Reading a nanobody interface with a UBP-type zinc finger protein

The target is a UBP-type zinc finger domain-containing protein from the Terrabacteria group: MPELLEVSEEQARAAYEKGCEECIKIGGQWVHLRMCLVCGKIGCCDSSPMTHATKHFQETSHAFERSLEPGETWKWNYETEEFLE

The starting binder is a nanobody of 125 residues: QVQLQESGGGLVQPGSSLRLSCAASGFTDDDYDDHWVRQAPGKGPEWVSIIIWYKGIINYATSVKGRFSISRDNPSKTLYLQMNSLRPEDSAVYYCARAKASLPGSPNLELYDYRGQGTQVTVSS

Backbone model:
């Protein structure tokens, strides 16, 4: 099991303000933001035009993410398709 | 107490249009993400569209983009899905669903806070 990043709420808020890095490069927009818990990459959700968080999992095999949306702390495992505690 | 109810489904020919409605009742707040999700016989659920009306955010699955349009009448809280240029592969039970939390990439219907009973759309020649 990979060692997952510990993310404080302050760090999550800062990441939320940065936005999806890949969307920014192309002038795109996102619906919801996610953070990869293996490497910290900030990506966009599957309701977004570009689905960068899922593409990141597909490209890197980093299977763990958390929501960055305000007030959300859930974590997700792409491989098992289950929430973490 | 709270309820979502879909309507407007039916049997139509390829190329036809249909407009689905989703009536919401009993809700005391309005800060939900509104979704359409569909499920064809023998397949898993497929996310179709999202509207977050108070943020002006709308998006669609690539399979329906350009053909489907989501909208909402905010006073009545009625959600709509306008479906144009219907194809046989659009045949499914269509559910409206609401969630306060954003959702992961899986369209598992159990993740939504509320959903309706669904309305059947069948596109066949």
């Amino acid at each position: 099991m990979p060692e997952l990043l510990e993310v404080s709420e302050e760090q999550a808020r800062a990441a939320y303000e940065k936005g999806c890095e890949e969307c920014i490069k192309i002038g795109g927009q996102w619906v919801h933001l996610r953070m990869c818990l293996v490497c910290g990459k900030i990506g966009c959700c599957d309701s977004s035009p570009m689905t960068h968080a899922t593409k990141h999992f597909q490209e890197t095999s980093h299977a763990f993410e958390r929501s960055l949306e305000p007030g959300e702390t859930w974590k997700w495992n792409y491989e098992t398709e289950e929430f973490l505690e | 107490q709270v309820q979502l109810q879909e309507s407007g489904g039916g049997l139509v020919q390829p190329g036809s249009s249909l407009r689905l409605s989703c009536a919401a009742s009993g809700f005391t707040d309005d800060d939900y993400d509104d979704h359409w999700v569909r499920q064809a016989p023998g397949k898993g659920p497929e996310w179709v569209s999202i509207i977050i009306w108070y943020k002006g955010i709308i998006n669609y699955a690539t399979s329906v983009k350009g053909r489907f349009s989501i909208s909402r009448d905010n006073p009545s809280k009625t959600l709509y899905l306008q479906m144009n240029s219907l194809r046989p592969e659009d045949s499914a039970v269509y559910y409206c669903a609401r969630a306060k939390a954003s959702l992961p990439g899986s369209p598992n219907l159990e993740l939504y806070d509320y959903r309706g009973q669904g309305t059947q759309v069948t596109v066949s020649s």

The site on the target combines loop residues such as Val31, Asp46, Ser47, Glu69, Glu72 and Trp74 with strand residues such as His32, Arg34, Trp76, Glu81 and Phe83. At the start, the binder's CDR2 loop and nearby framework meet target Val31, Ser47 and Pro49, CDR1 reaches target His32, and CDR3 lies across target Arg34, Glu72 and the aromatic rings.

Numbering runs sequentially along each chain, with no antibody scheme. Each step makes mutations in the best binder so far, called the incumbent. All structures and outcomes here are computed, not measured, and real binding may differ.

How does binding shift, if at all, with Asp33Phe/Ser102His?

It is predicted to shift downward, so the starting design stays. In CDR1, Asp33 hydrogen-bonds to target His32, and in CDR3, Ser102 bonds to target Arg34 and Glu72. The variant cannot be placed reliably, so it is only an inference that bulky rings disrupt these polar contacts.

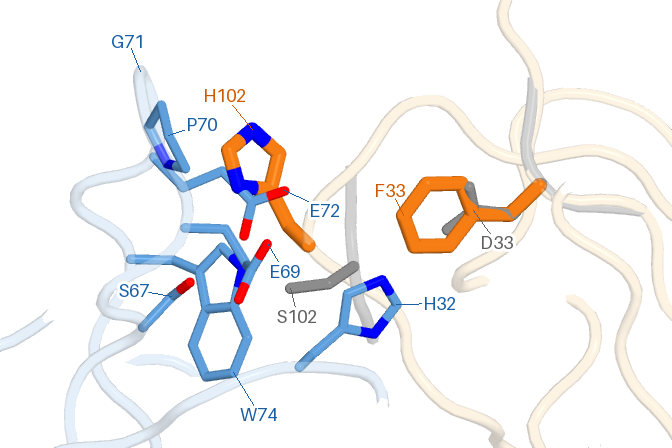
Asp33Phe/Ser102His is laid onto the earlier pose, with old side chains gray, new ones orange and target residues, including His32 and Glu72, blue. Throughout, dashed lines are the polar contacts of just the one model drawn; the text goes by what most predictions agree on, which may be fewer bonds.

Is the binder worse than the incumbent after Asn59Thr/Gly105Arg?

No, it is predicted to bind far better, and both mutations carry forward. In CDR2, Thr59 keeps the bond to the target's Ser47 backbone and the contact with Pro49, and adds Val31. In CDR3, Gly105 only grazes target Asp46, whereas Arg105 forms a salt bridge with it and rests against Trp76 and Tyr78. Binder Ser106 also gains bonds to target Asp46 and Ser47. A long, positive side chain plausibly suits an acid flanked by rings, though neither mutation is tested alone.

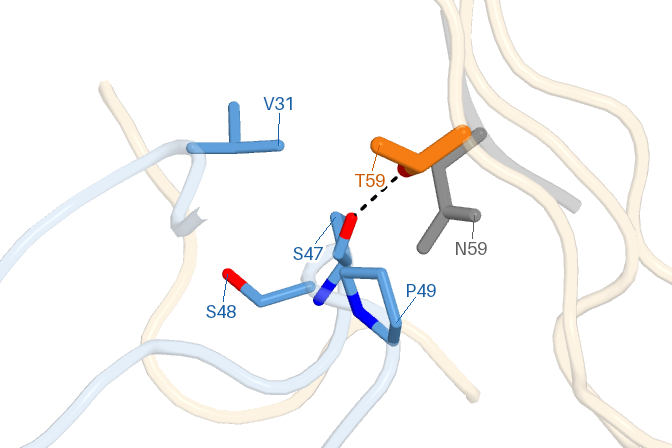
Asn59Thr is shown with target Val31, Ser47 and Pro49.

Consider Leu103Phe/Arg105Tyr. Does it raise, lower or preserve binding?

It lowers predicted binding sharply, and the incumbent stands. In CDR3, Leu103 bonds through its backbone to target Arg34, while Arg105 pairs with target Asp46. No dependable pose emerges for the variant, but tyrosine lacks the charge needed for that salt bridge.

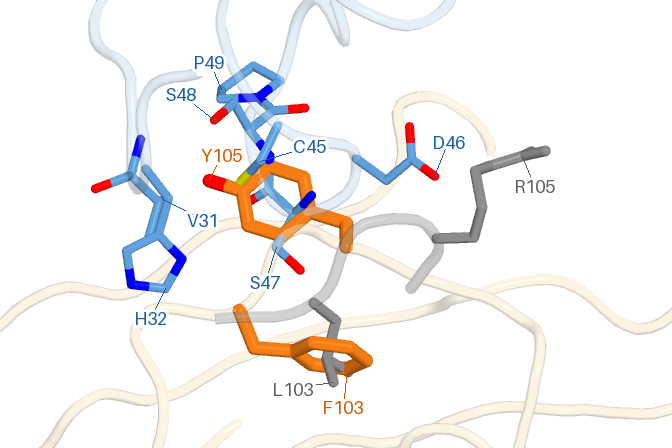
Leu103Phe/Arg105Tyr is laid onto the earlier pose near target His32, Asp46 and Ser47.

Does Asp33His/Ile52Val hurt or help binding?

It hurts greatly in the prediction and is dropped. In the incumbent, Asp33 only brushes target His32, and Ile52 of CDR2 hardly reaches target Val31 and His32. The variant's placement is uncertain, and such faint contacts do not explain so large a loss.

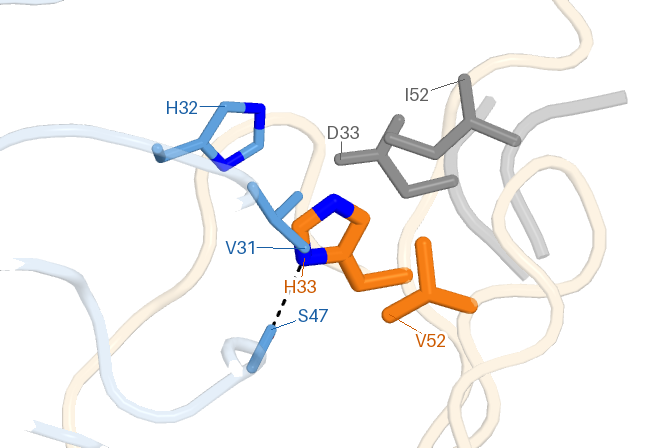
Asp33His/Ile52Val is shown with target Val31, His32 and Ser47.

How does Ile50Thr/Leu103Tyr rate: helpful, harmful or neutral?

Very harmful, as modelled, so neither mutation stays. Ile50 of CDR2 sits against target Ser47, and the binder's Leu103 backbone holds target Arg34. Threonine may give up packing and tyrosine may crowd the loop, but there is no trustworthy pose to confirm either idea.

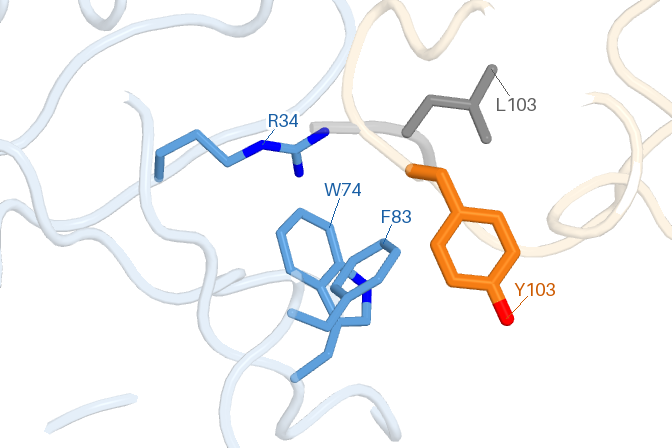
Leu103Tyr is shown with target Arg34, Trp74 and Phe83.

Which way, if any, does binding shift with Ala101Glu/Ser106Arg?

Predicted binding shifts far downward, leaving the incumbent in place. In CDR3, Ala101 scarcely meets target Glu72, but Glu101 presses a like charge against it. Arg106 keeps its backbone bond to target Asp46 and adds one to that residue's backbone, while the bond to Ser47 gives way to packing. Binder Pro107 loses touch with target Asp46. Repulsion between the glutamates is a plausible cause.

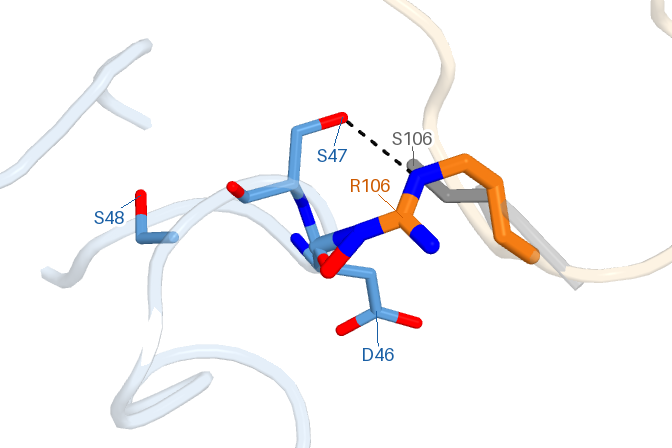
Ser106Arg is shown with target Asp46, Ser47 and Ser48.

Does Lys55Arg/Ser106Leu leave a worse binder than the incumbent?

No, it is expected to bind better and becomes the incumbent. Lys55 of CDR2 has no lasting partner, whereas Arg55 bonds to the target's Val31 backbone and forms a salt bridge with Glu69, perhaps because its broad guanidinium group can serve both. Leu106 keeps the backbone bond to target Asp46 and trades the Ser47 bond for packing. Binder Pro107 leaves target Asp46 here too, so that contact appears dispensable.

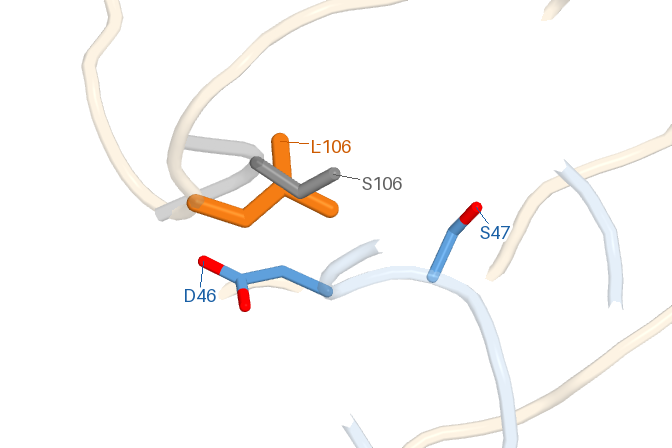
Ser106Leu is shown with target Asp46 and Ser47.

Take Asp33Glu/Ser102His. Is binding raised, lowered or preserved?

It is computed to be much lower, and the pair is set aside. Glu33 turns a glancing contact with target His32 into a hydrogen bond. However, Ser102 nestles against target His32 and bonds to Arg34, Glu72 and Trp74, and His102 retains only the backbone bond to Glu72. The ring seems too large for this polar niche.

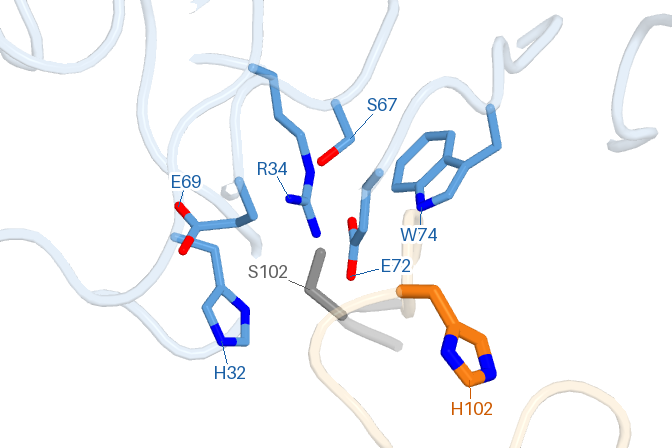
Ser102His is shown with target His32, Arg34, Glu72 and Trp74.

Would Pro104Thr/Leu106Lys hurt or help?

It is predicted to hurt badly and is not kept. Pro104 of CDR3 lies among target Trp74, Trp76 and Phe83, and Leu106 covers target Asp46 and Ser47. The variant has no credible placement. Proline's rigid, nonpolar ring probably suits the aromatic patch better than threonine, though the lysine may share the blame.

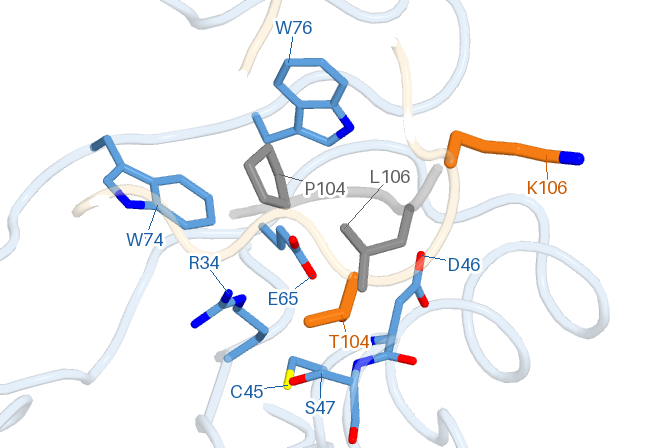
Pro104Thr/Leu106Lys is laid onto the earlier pose near target Asp46, Ser47, Trp74 and Trp76.

Is Ser102Asp/Leu103Asn helpful, harmful or neutral?

Strongly harmful by prediction, so the incumbent holds. Binder Ser102 and Leu103 both bond to target Arg34, and where their replacements sit is unresolved. Aspartate might attract that arginine, but it would also bring negative charge beside target Glu72.

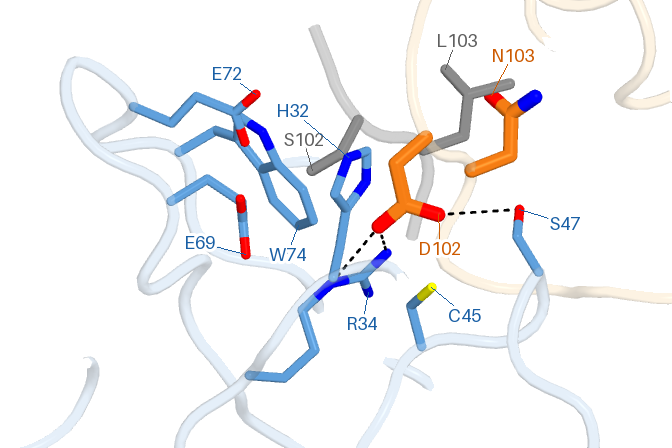
Ser102Asp/Leu103Asn is shown with target His32, Arg34, Glu72 and Trp74.

Does binding shift with Ser102His/Arg105Gly?

It shifts steeply downward in the model, and both mutations are discarded. No reliable complex results. Glycine removes the side chain that reaches target Asp46, Trp76 and Tyr78, and histidine presumably disturbs the serine's bonds around target Arg34 and Glu72.

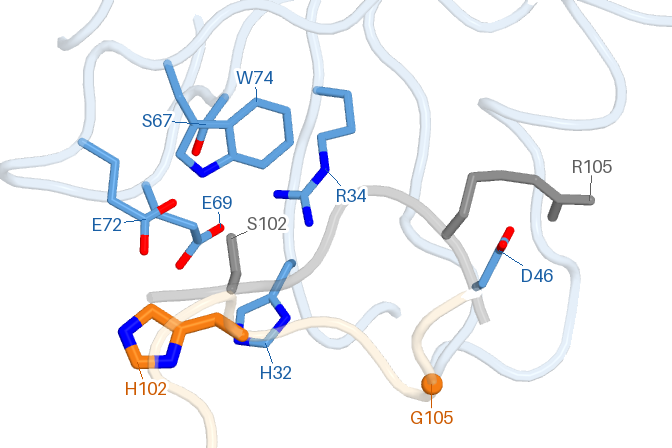
Ser102His/Arg105Gly is laid onto the earlier pose near target Arg34, Asp46 and Glu72.

After Thr59Asn/Ser102His, is the binder worse than the incumbent?

Yes, it is predicted to bind far worse and goes no further. Asn59 keeps the bond to the target's Ser47 backbone but touches Pro49 in place of Val31. His102 gives up the serine's hydrogen bonds and merely leans on target Trp74, while binder Arg55 loses its salt bridge to target Glu69. Histidine at 102 fares poorly with every partner tried, which points to it as the likely cause.

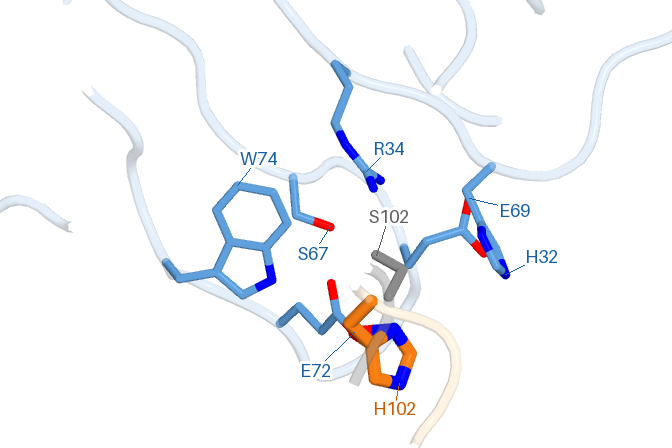
Ser102His is shown with target Arg34, Glu69, Glu72 and Trp74.

Consider Pro107Tyr/Leu111Phe. Does binding rise, fall or hold?

Predicted binding rises, and this variant takes over as incumbent. In CDR3, Pro107 has no stable contact, whereas Tyr107 hydrogen-bonds to target Glu81. Phe111 meets target Trp76 and Phe83 just as leucine does, possibly with a better fit between rings. The pair comes out ahead even though binder Leu106 loses its backbone bond to target Asp46.

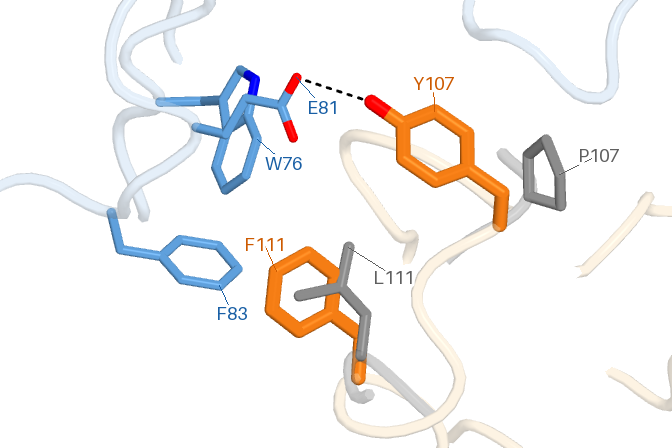
Pro107Tyr/Leu111Phe is shown with target Trp76, Glu81 and Phe83.

Does Leu106Thr/Tyr107Pro help binding or hurt it?

It is expected to hurt severely, so the incumbent remains. Thr106 abandons the leucine's packing with target Asp46 and Ser47 and just skims Trp76, while Pro107 loses the bond to target Glu81. Elsewhere, binder Trp47 leaves target Ser47, binder Arg55 loses its salt bridge, and binder Ser102 swaps a backbone bond from target Trp74 to Arg34. This spread suggests that the whole binder sits differently.

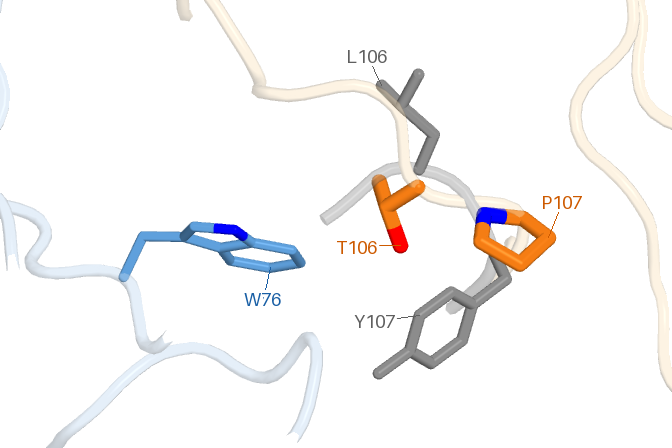
Leu106Thr/Tyr107Pro is shown near target Trp76, with the old binder laid onto the new pose.

How does Arg55Gln/Leu103Glu rate: a help, a hindrance or neutral?

A major hindrance to predicted binding, and it is rejected. The variant's pose is in doubt. Neutral glutamine cannot reproduce the arginine's salt bridge with target Glu69, and glutamate at 103, although near target Arg34, adds an acid to an already acidic site.

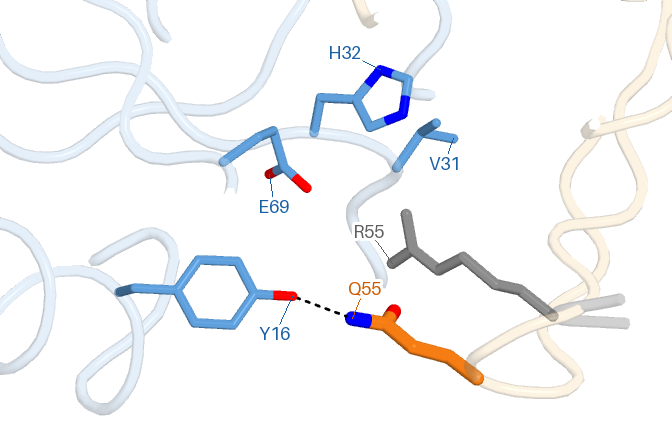
Arg55Gln is shown with target Tyr16, Val31, His32 and Glu69.

What shift in binding, if any, comes with Leu103Phe/Pro104Asn?

A large downward one is predicted, so the pair is left behind. Phe103 loses the backbone bond to target Arg34 and makes only glancing contacts. Asn104 bonds to target Arg34 and Glu65 and still meets Trp74 and Trp76, but no longer Phe83. Binder Arg105 loses its salt bridge to target Asp46 and its contact with Tyr78. The new polar bonds apparently fail to compensate.

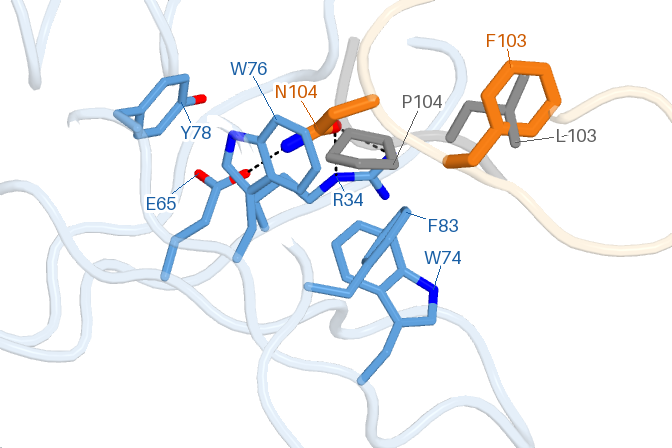
Leu103Phe/Pro104Asn is shown with target Arg34, Glu65, Trp74, Trp76 and Phe83.

Is the Ser102Thr/Tyr107Arg variant a worse binder than the incumbent?

Yes, its modelled binding is far worse, and it is not adopted. Thr102 keeps the serine's bonds and adds packing against target Glu69 and Glu72, while Arg107 replaces the hydrogen bond to target Glu81 with a salt bridge. These contacts do not account for the loss.

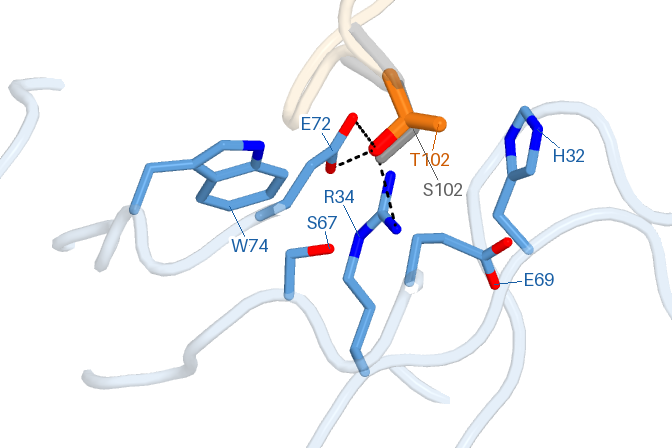
Ser102Thr is shown with target His32, Arg34, Glu69 and Glu72.

Which design ranks best overall?

It carries Lys55Arg/Asn59Thr/Gly105Arg/Ser106Leu/Pro107Tyr/Leu111Phe and is predicted to bind far better than the start, with a confidently modelled interface: QVQLQESGGGLVQPGSSLRLSCAASGFTDDDYDDHWVRQAPGKGPEWVSIIIWYRGIITYATSVKGRFSISRDNPSKTLYLQMNSLRPEDSAVYYCARAKASLPRLYNLEFYDYRGQGTQVTVSS

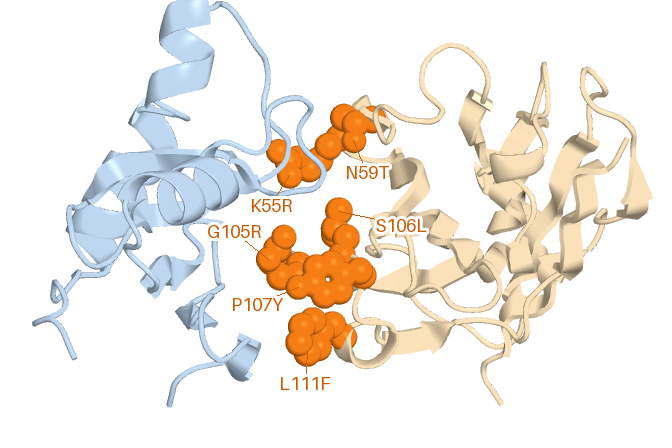
The final complex shows the target in pale blue, the binder in pale orange and side chains that differ from the start as orange spheres.

What does this target want from a binder?

The predictions favor an interface carried mainly by CDR3. A small, polar Ser102 fits among target His32, Arg34 and Glu72, and Leu103 offers its backbone to target Arg34. The nonpolar rings of Pro104 and Phe111 cover the target's aromatic patch. Positive Arg105 pairs with target Asp46, aliphatic Leu106 lies over target Asp46 and Ser47, and Tyr107 gives target Glu81 a neutral hydrogen-bond partner.

Outside CDR3, they favor Arg55 facing target Glu69 and Thr59 bonding to the target's Ser47 backbone, with hydrophobic support from binder Trp47, Ile50 and Ile57.

They disfavor enlarging binder position 102, replacing Leu103 or Pro104, removing the arginine at 55 or 105, and placing an acid near target Glu72. Positive charge is no general remedy, since variants carrying it at 106 or 107 rank far lower. Because every step pairs its mutations, each preference for a single position remains an inference.